The starting design is a 93-residue minibinder set against a substrate binding domain-containing protein from Vibrio. Every structure here is computed, and every binding outcome is inferred from those models, with nothing measured.

Target sequence: MISRPLALCRSVLCAAPSYLKENGYPNSLEDLQSHNCITHIAGVFRHYRFTRNGEIVEYQVAGNLQTNETEVLRRAVISGAGIGMLPTYYVGDDLRGGKLISVLPQEEPEVLGIHAVYLSRQFQPVSLRLLVDFLVERFGGDIPPWESRLTVNK

Starting design: SRVSAPMWFLFELFVRALRRGGDIDVDTVELPPDPDEPDVQPFQATLTVGDRVLVYLVELRPDLVMVIRAGEVDDDGRPHYGDVVLELHLRPQ

Computed backbone of the complex, before any changes:
């Protein structure tokens, strides 16, 4: 079995400028209790996950929208409906273009590594070889190193 | 079934990565969970690359693993799924 890193999945807590103008900036994770936090559907409780001192910390949040579709989540956050946690590969251009502003940039959302696990090349079926080659070509290099660092905009 | 947010992100990234070059047409169909594995959310993924059609079963699992099985389409047009060919693992950093 081969394990090959493909990419890091980083997330950013963010909101539209219009939302922040109307509702203020959160200054701490605790301040999220007074905000509309938009989440994916995940279990009974809605949480955002962060790393502090090498450990995962979960913060329960509340909001008026939960969805399984990341594009619905993104559009809601861009529209000024609330705060959301979104992957940087998905919203990098929105952050650079100012449609979204990073909130609580001092907090580090959980970072996950994506690894491909498969048999060695000597025993790979053609369908696997094609799929792995496609993924390696298309995952690599798309997120510039500077996107791992959040930029605070007003 | 309740698929975690990171697994939905992984699945969406998987589909977007395949589509990115514009040379692969990717179609996905949500399938009902196997009664013996109710927490696993399966999808059929069909990749069309030129004249070639590749069919996969993609299983989103609760343990932060996405399992991909190769498929074949029989003469009746029905897919049959076989061995695991690839797993995508999400690992804390």
């Amino acid at each position: 079995m081969i394990s090959r890193p493909l990419a890091l999945c980083r997330s950013v807590l963010c909101a539209a400028p219009s939302y922040l103008k109307e509702n203020g900036y959160p200054n701490s994770l605790e301040d999220l209790q007074s905000h509309n936090c938009i989440t994916h559907i995940a279990g009974v409780f809605r949480h955002y996950r962060f790393t502090r001192n090498g450990e995962i910390v979960e913060y329960q949040v509340a909001g008026n929208l939960q969805t399984n579709e990341t594009e619905v989540l993104r559009r809601a956050v861009i529209s000024g409906a609330g705060i959301g946690m979104l992957p940087t590969y998905y919203v990098g251009d929105d952050l650079r273009g100012g449609k979204l502003i990073s909130v609580l940039p001092q907090e580090e959302p959980e970072v996950l590594g994506i690894h491909a696990v498969y048999l060695s090349r000597q025993f790979q079926p053609v369908s696997l070889r094609l799929l792995v080659d496609f993924l390696v070509e298309r995952f690599g290099g798309d997120i510039p190193p500077w996107e791992s660092r959040l930029t605070v905009n007003k | 079934s309740r698929v975690s947010a990171p697994m939905w992100f992984l699945f969406e990234l998987f589909v977007r990565a395949l589509r990115r070059g514009g040379d692969i047409d990717v179609d996905t169909v949500e399938l009902p969970p196997d009664p013996d594995e109710p927490d696993v959310q399966p999808f059929q993924a069909t990749l069309t690359v030129g004249d070639r059609v590749l069919v996969y079963l993609v299983e989103l699992r609760p343990d932060l693993v996405m399992v991909i099985r190769a498929g074949e389409v029989d003469d009746d047009g029905r897919p049959h799924y076989g061995d695991v060919v690839l797993e995508l693992h999400l690992r804390p950093q």

The binder's first helix lies across the target, with F9 near target Y89, and F14 and L18 against target L131 and L135. Binder strand 6 pairs backbone to backbone with the target strand running from G113 to V117, and binder D23 forms a salt bridge with target R138.

Problem: In round 1, what verdict does V84T earn for binding the target?

Solution: Favourable; predicted binding goes up. Binder V84, in a loop, has no lasting contact, whereas threonine, similar in size but more polar, rests against target P125 and L128. Binder Y56 and A70 also reach L128, and L47 meets target F134, though a few contacts lapse, including binder V85's with L128. The gain may come from this wider resettling. V84T joins the running best.

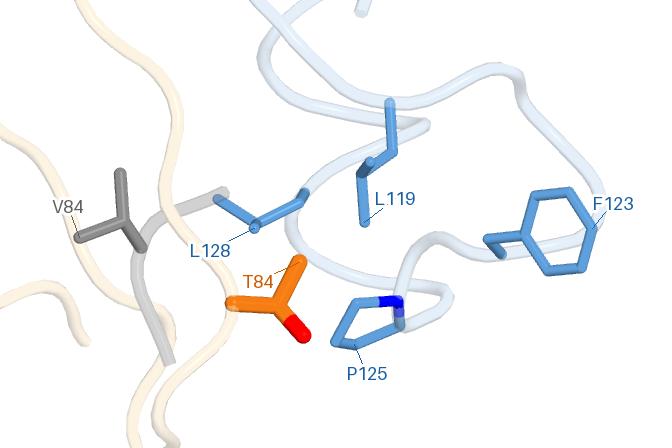
V84T beside target P125 and L128, with the old binder laid onto the new pose, the old side chain gray, the new one orange and target residues blue. In every panel, a dashed line is a polar contact in that particular model; the text goes by what most predictions agree on, which may be fewer bonds.

Problem: In round 2, can I order F9L without worrying about losing binding?

Solution: Yes, binding is predicted to hold steady. In the first helix, leucine keeps phenylalanine's contacts with target P87 and Y89 but gives up H40, T70 and a backbone hydrogen bond to Y89. A smaller hydrophobic side chain apparently covers enough of this patch. The running best keeps F9.

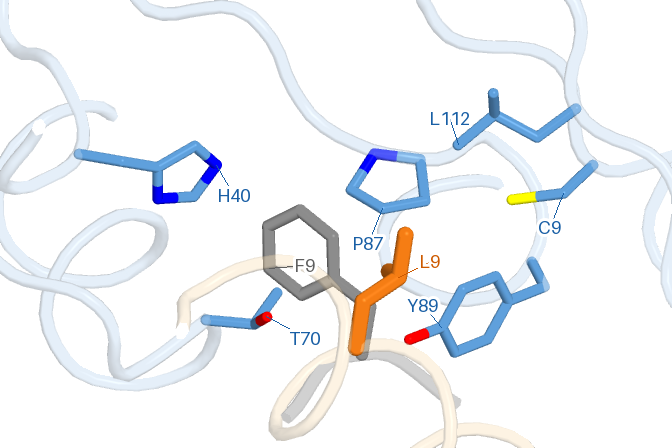
F9L among target H40, T70, P87 and Y89.

Problem: In round 3, does combining R16I, H89L and R91D enhance binding?

Solution: No, predicted binding is about the same. In the helix, I16 still lies against target Y89 and adds Y90. On strand 6, L89 keeps its contact with target V117, while D91 loses arginine's contact with target H115 and its hydrogen bond to S3. Both strand positions retain their backbone pairing, which may explain the tolerance. None is carried forward.

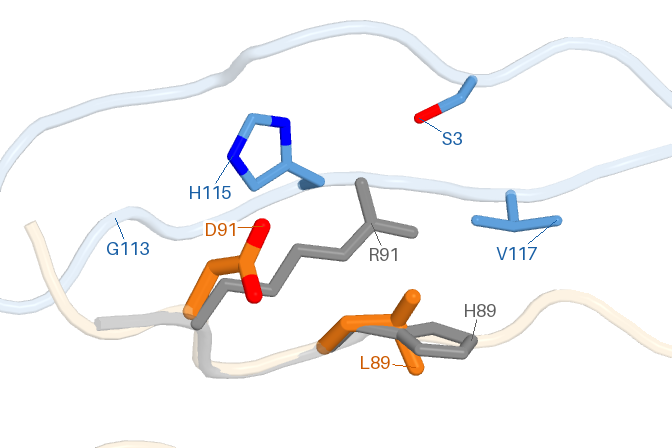
R91D and H89L beside target S3, G113, H115 and V117.

Problem: Say we engineer I24V, L86N and L90F in round 4. Gain, loss, or no real change?

Solution: A large predicted loss. In a binder loop, the shorter V24 no longer reaches target F134 and R138. On strand 6, polar N86 keeps target Y118 and meets L128 but leaves the hydrophobic L131 and V132, while F90 adds target C9 and I114. The pose shifts, and the binder helix loses target H40 and P87. Lost hydrophobic packing is a plausible cause, but no single substitution can be blamed. All are dropped.

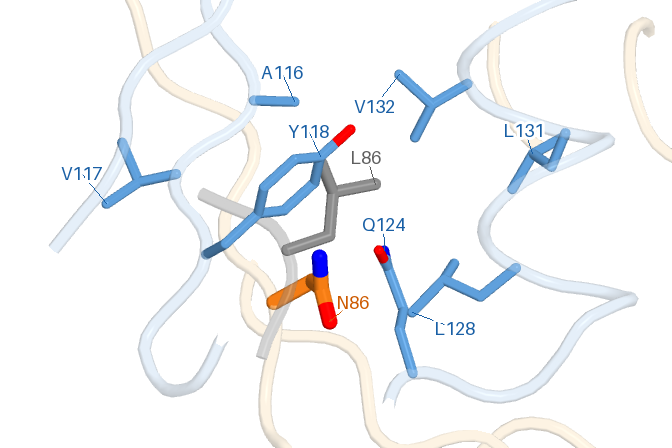
L86N near target Y118, L128, L131 and V132.

Problem: After F9W in round 5, how well does the binder bind?

Solution: Better than before, by prediction. Tryptophan keeps target P87 and Y89 and hydrogen bonds to T70, while binder E12's bond to T70 disappears. Nearby, binder L13 gains target C9, and R16 bonds to the backbone of target Y89. The indole offers a hydrogen bond donor that phenylalanine and leucine side chains lack, which may be its advantage. F9W joins the running best.

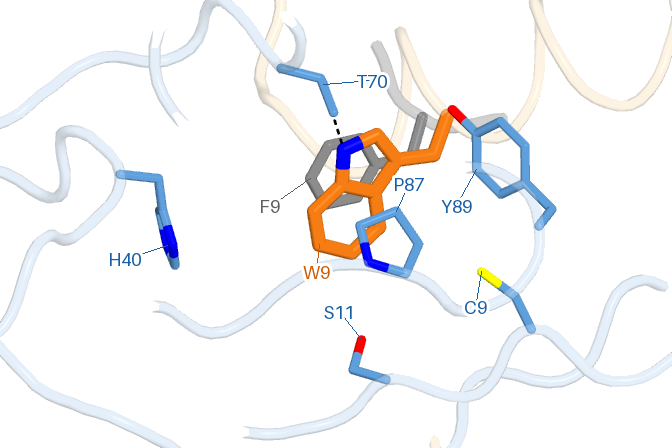
F9W with target T70, P87 and Y89.

Problem: In round 6, do L13F, R16E and E87R disrupt association with the target?

Solution: Yes, the model predicts severe disruption. In the helix, F13 keeps leucine's partners and adds target A7 and I114, but E16 loses arginine's contact and hydrogen bond with target Y89. Binder E12 also loses its bond to that tyrosine. On strand 6, R87 still pairs with target V117. The weakened hold on Y89 may matter, though the substitutions are not separated. The running best stands.

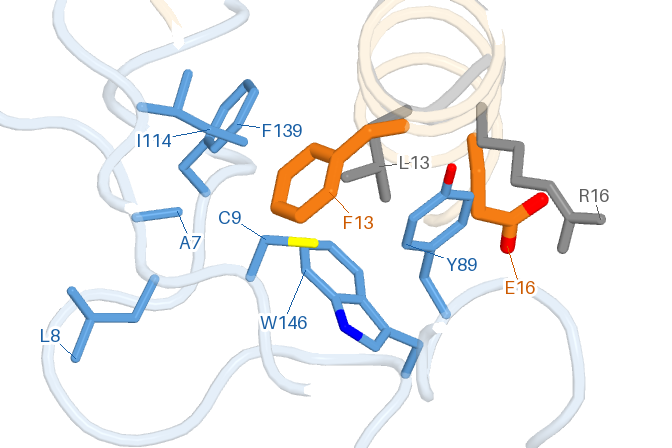
L13F and R16E near target A7, C9, Y89, I114, F139 and W146.

Problem: In round 7, what is the verdict on R16N, E87D and Q93N?

Solution: Unfavourable; predicted binding goes down. Each side chain gets shorter. Binder N16 loses touch with target Y89, and at the binder's tail N93 keeps its backbone bond to target V111 but lets go of L8 and G113. Binder D87 pairs as before. Reduced reach at 16 or 93 could account for the drop, and none is kept.

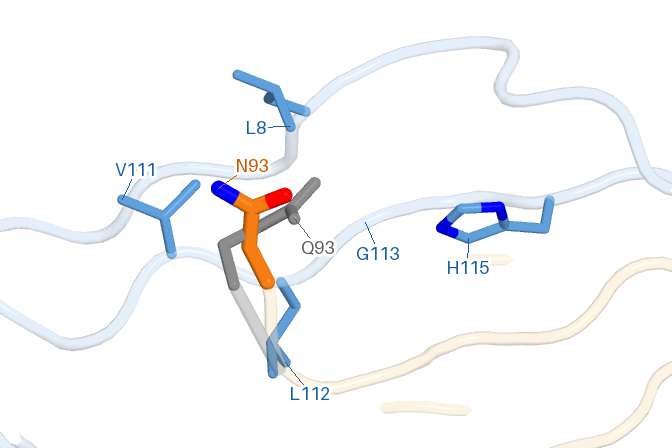
Q93N beside target L8, V111 and G113.

Problem: In round 8, is L88T safe to order without losing binding?

Solution: No, predicted binding falls sharply. Binder L88 projects from strand 6 onto target A116 and L135. Threonine, shorter and partly polar, loses both and only grazes target I114 and H115. It probably leaves a hydrophobic space underfilled between the target's strand and helix. L88 stays.

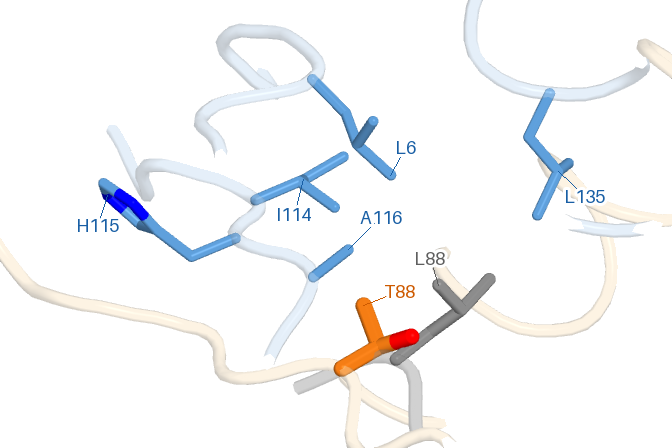
L88T among target I114, H115, A116 and L135.

Problem: In round 9, does E12F enhance binding?

Solution: No, it reduces predicted binding. From the helix, binder E12 both lies against target Y89 and hydrogen bonds to it. Phenylalanine cannot make that side-chain bond and hardly meets the tyrosine, so the position seems to want a hydrogen bond acceptor more than a ring. E12 stays.

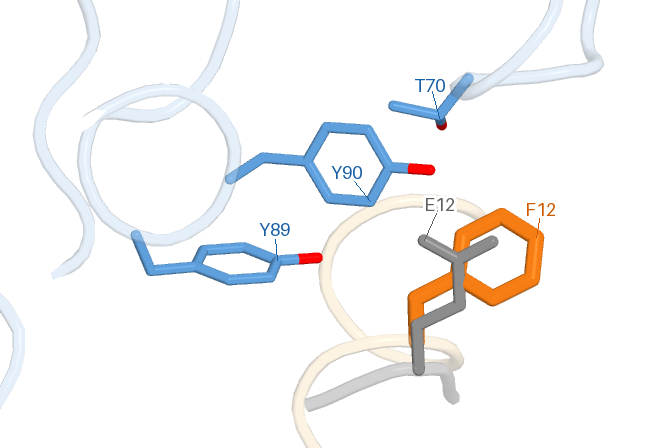
E12F near target T70, Y89 and Y90.

Problem: Say round 10 introduces V53E. Gain, loss, or no real change?

Solution: No real change is predicted. Neither valine nor glutamate at this position on binder strand 3 keeps up a contact with the target, so the new charge presumably has little to act on. The running best is unchanged.

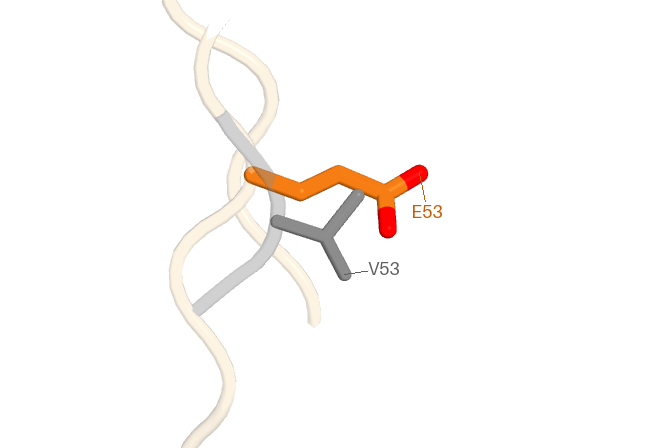
V53E, with no target residue close enough to draw.

Problem: After P6E in round 11, how well does the binder bind?

Solution: About as well as before, in the model. Near the start of the helix, proline rests on target L112, whereas glutamate only brushes target F45. Binder L13 meanwhile picks up target I114. The proline contact looks dispensable, but the substitution is not adopted in this round.

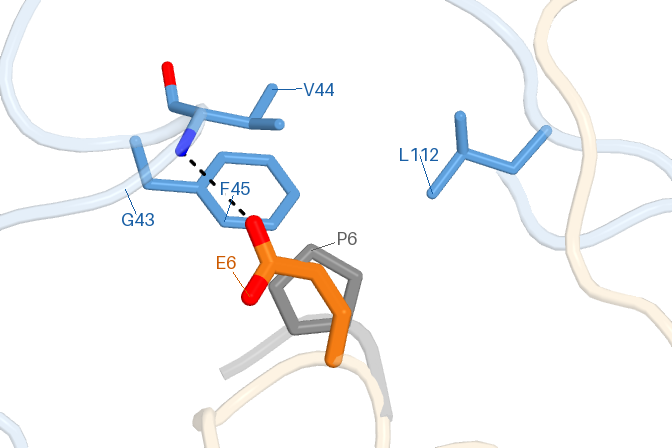
P6E near target F45 and L112.

Problem: In round 12, do L88F, L90T and P92M disrupt association?

Solution: Yes, predicted association is far weaker. All sit on strand 6. F88 keeps target A116 and L135 and adds L6, T90 loses target L112, and M92 reaches target I56 and E110. Binder F14 moves from target L131 toward I114 and F139. Crowding at 88 or lost hydrophobic cover at 90 might be responsible, but this round cannot tell them apart. All are discarded.

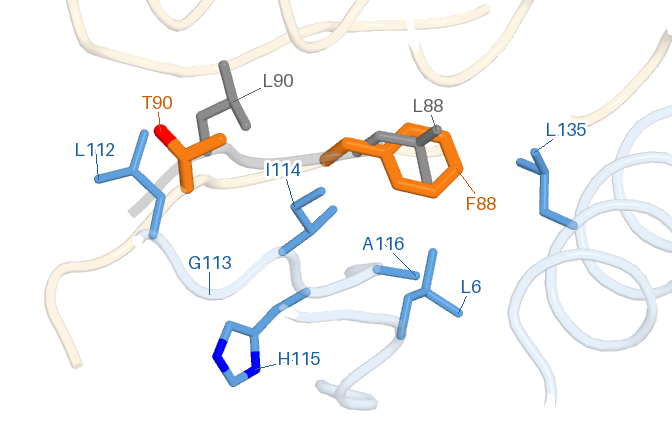
L88F and L90T among target L6, L112, A116 and L135.

Problem: In round 13, how would you judge E12R, H89I and R91P?

Solution: Unfavourable; computed binding declines. Binder R12 loses the hold on target Y89. I89 preserves the strand pairing, but P91, lacking a backbone NH, loses the bond to target G113, though it touches that residue, C9 and L112. Binder W9 also parts from target T70 and P87. The damage may therefore lie in both helix and strand, and the running best stands.

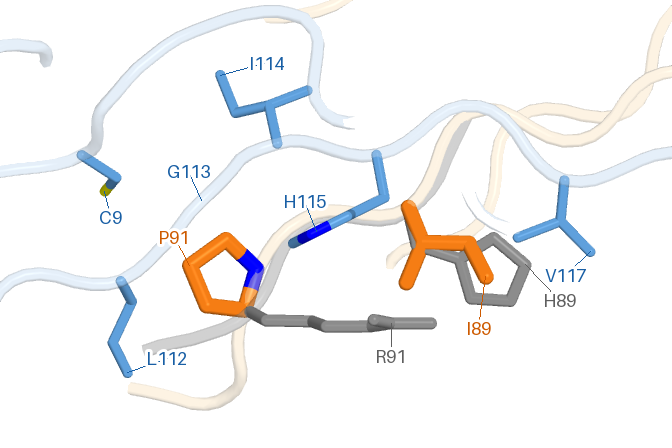
R91P and H89I near target C9, L112, G113 and V117, with the old binder laid onto the new pose.

Problem: In round 14, can I order R20F and expect to keep binding?

Solution: No, binding is expected to drop. Binder R20, late in the helix, hydrogen bonds to the backbone of target R138 and touches P145. Phenylalanine keeps P145 but bonds to R138 only through its own backbone, and binder R16 loses its bond to target Y89. A long hydrogen bond donor seems to suit this spot better. R20 stays.

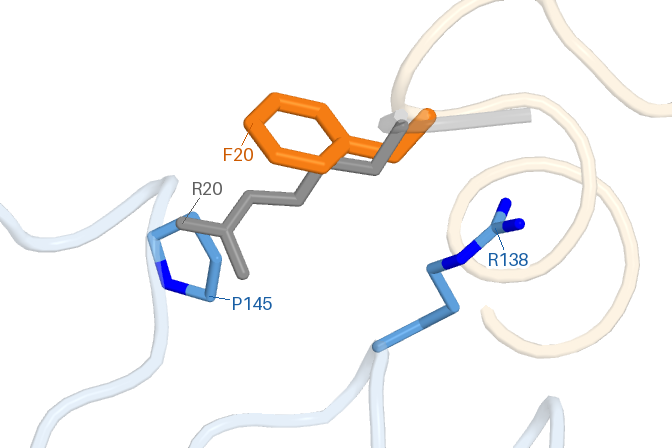
R20F beside target R138 and P145.

Problem: In round 15, do P6E, V53E and E87Q together enhance binding?

Solution: Yes, they enhance predicted binding. Binder E6 only skims target L112, E53 remains out of contact, and Q87 keeps the backbone pairing with target V117. Binder L13 gains target I114, but it also does so with P6E alone, so the contacts do not explain the gain. Since P6E and V53E are each neutral, removing the charge at 87 may help, though E87Q is never tested alone. All three are carried forward.

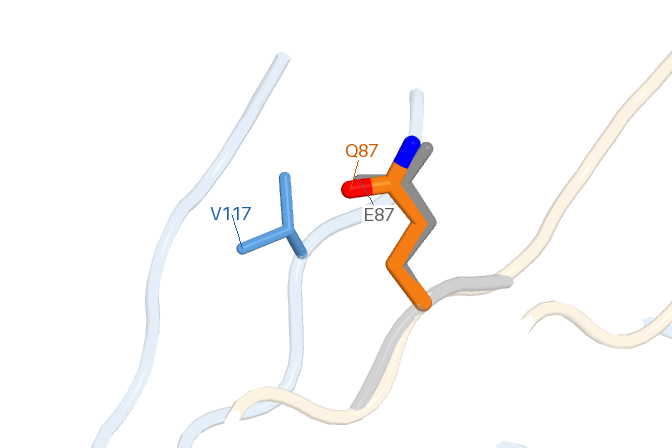
E87Q beside target V117.

The best design overall carries P6E, F9W, V53E, V84T and E87Q. It is predicted to bind far better than the start, with a confidently modelled interface.

Final design: SRVSAEMWWLFELFVRALRRGGDIDVDTVELPPDPDEPDVQPFQATLTVGDRELVYLVELRPDLVMVIRAGEVDDDGRPHYGDTVLQLHLRPQ

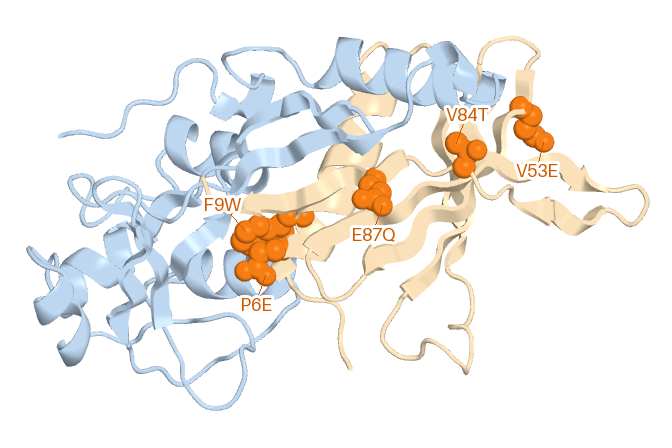
The final complex, target pale blue and binder pale orange, with side chains that differ from the start as orange spheres.

For this target, the predictions favor a helix that holds target T70 and Y89 through both packing and hydrogen bonds, with tryptophan at binder position 9 and glutamate at 12. Arginine at 20 suits the backbone of target R138, and threonine at 84 suits target P125 and L128. Binder F14, L18, I24 and L86 cover the hydrophobic face of the target helix around L131 to L135, although none is tested alone.

They also favor unbroken backbone pairing along strand 6, with leucine at binder position 88 against target A116 and L135. There is more latitude at binder positions 6, 53 and 89. Avoid threonine at 88 and phenylalanine at 12 or 20. On the weaker evidence of combined substitutions, be wary of polar residues at 86 or 90, proline at 91, and glutamate or asparagine at 16.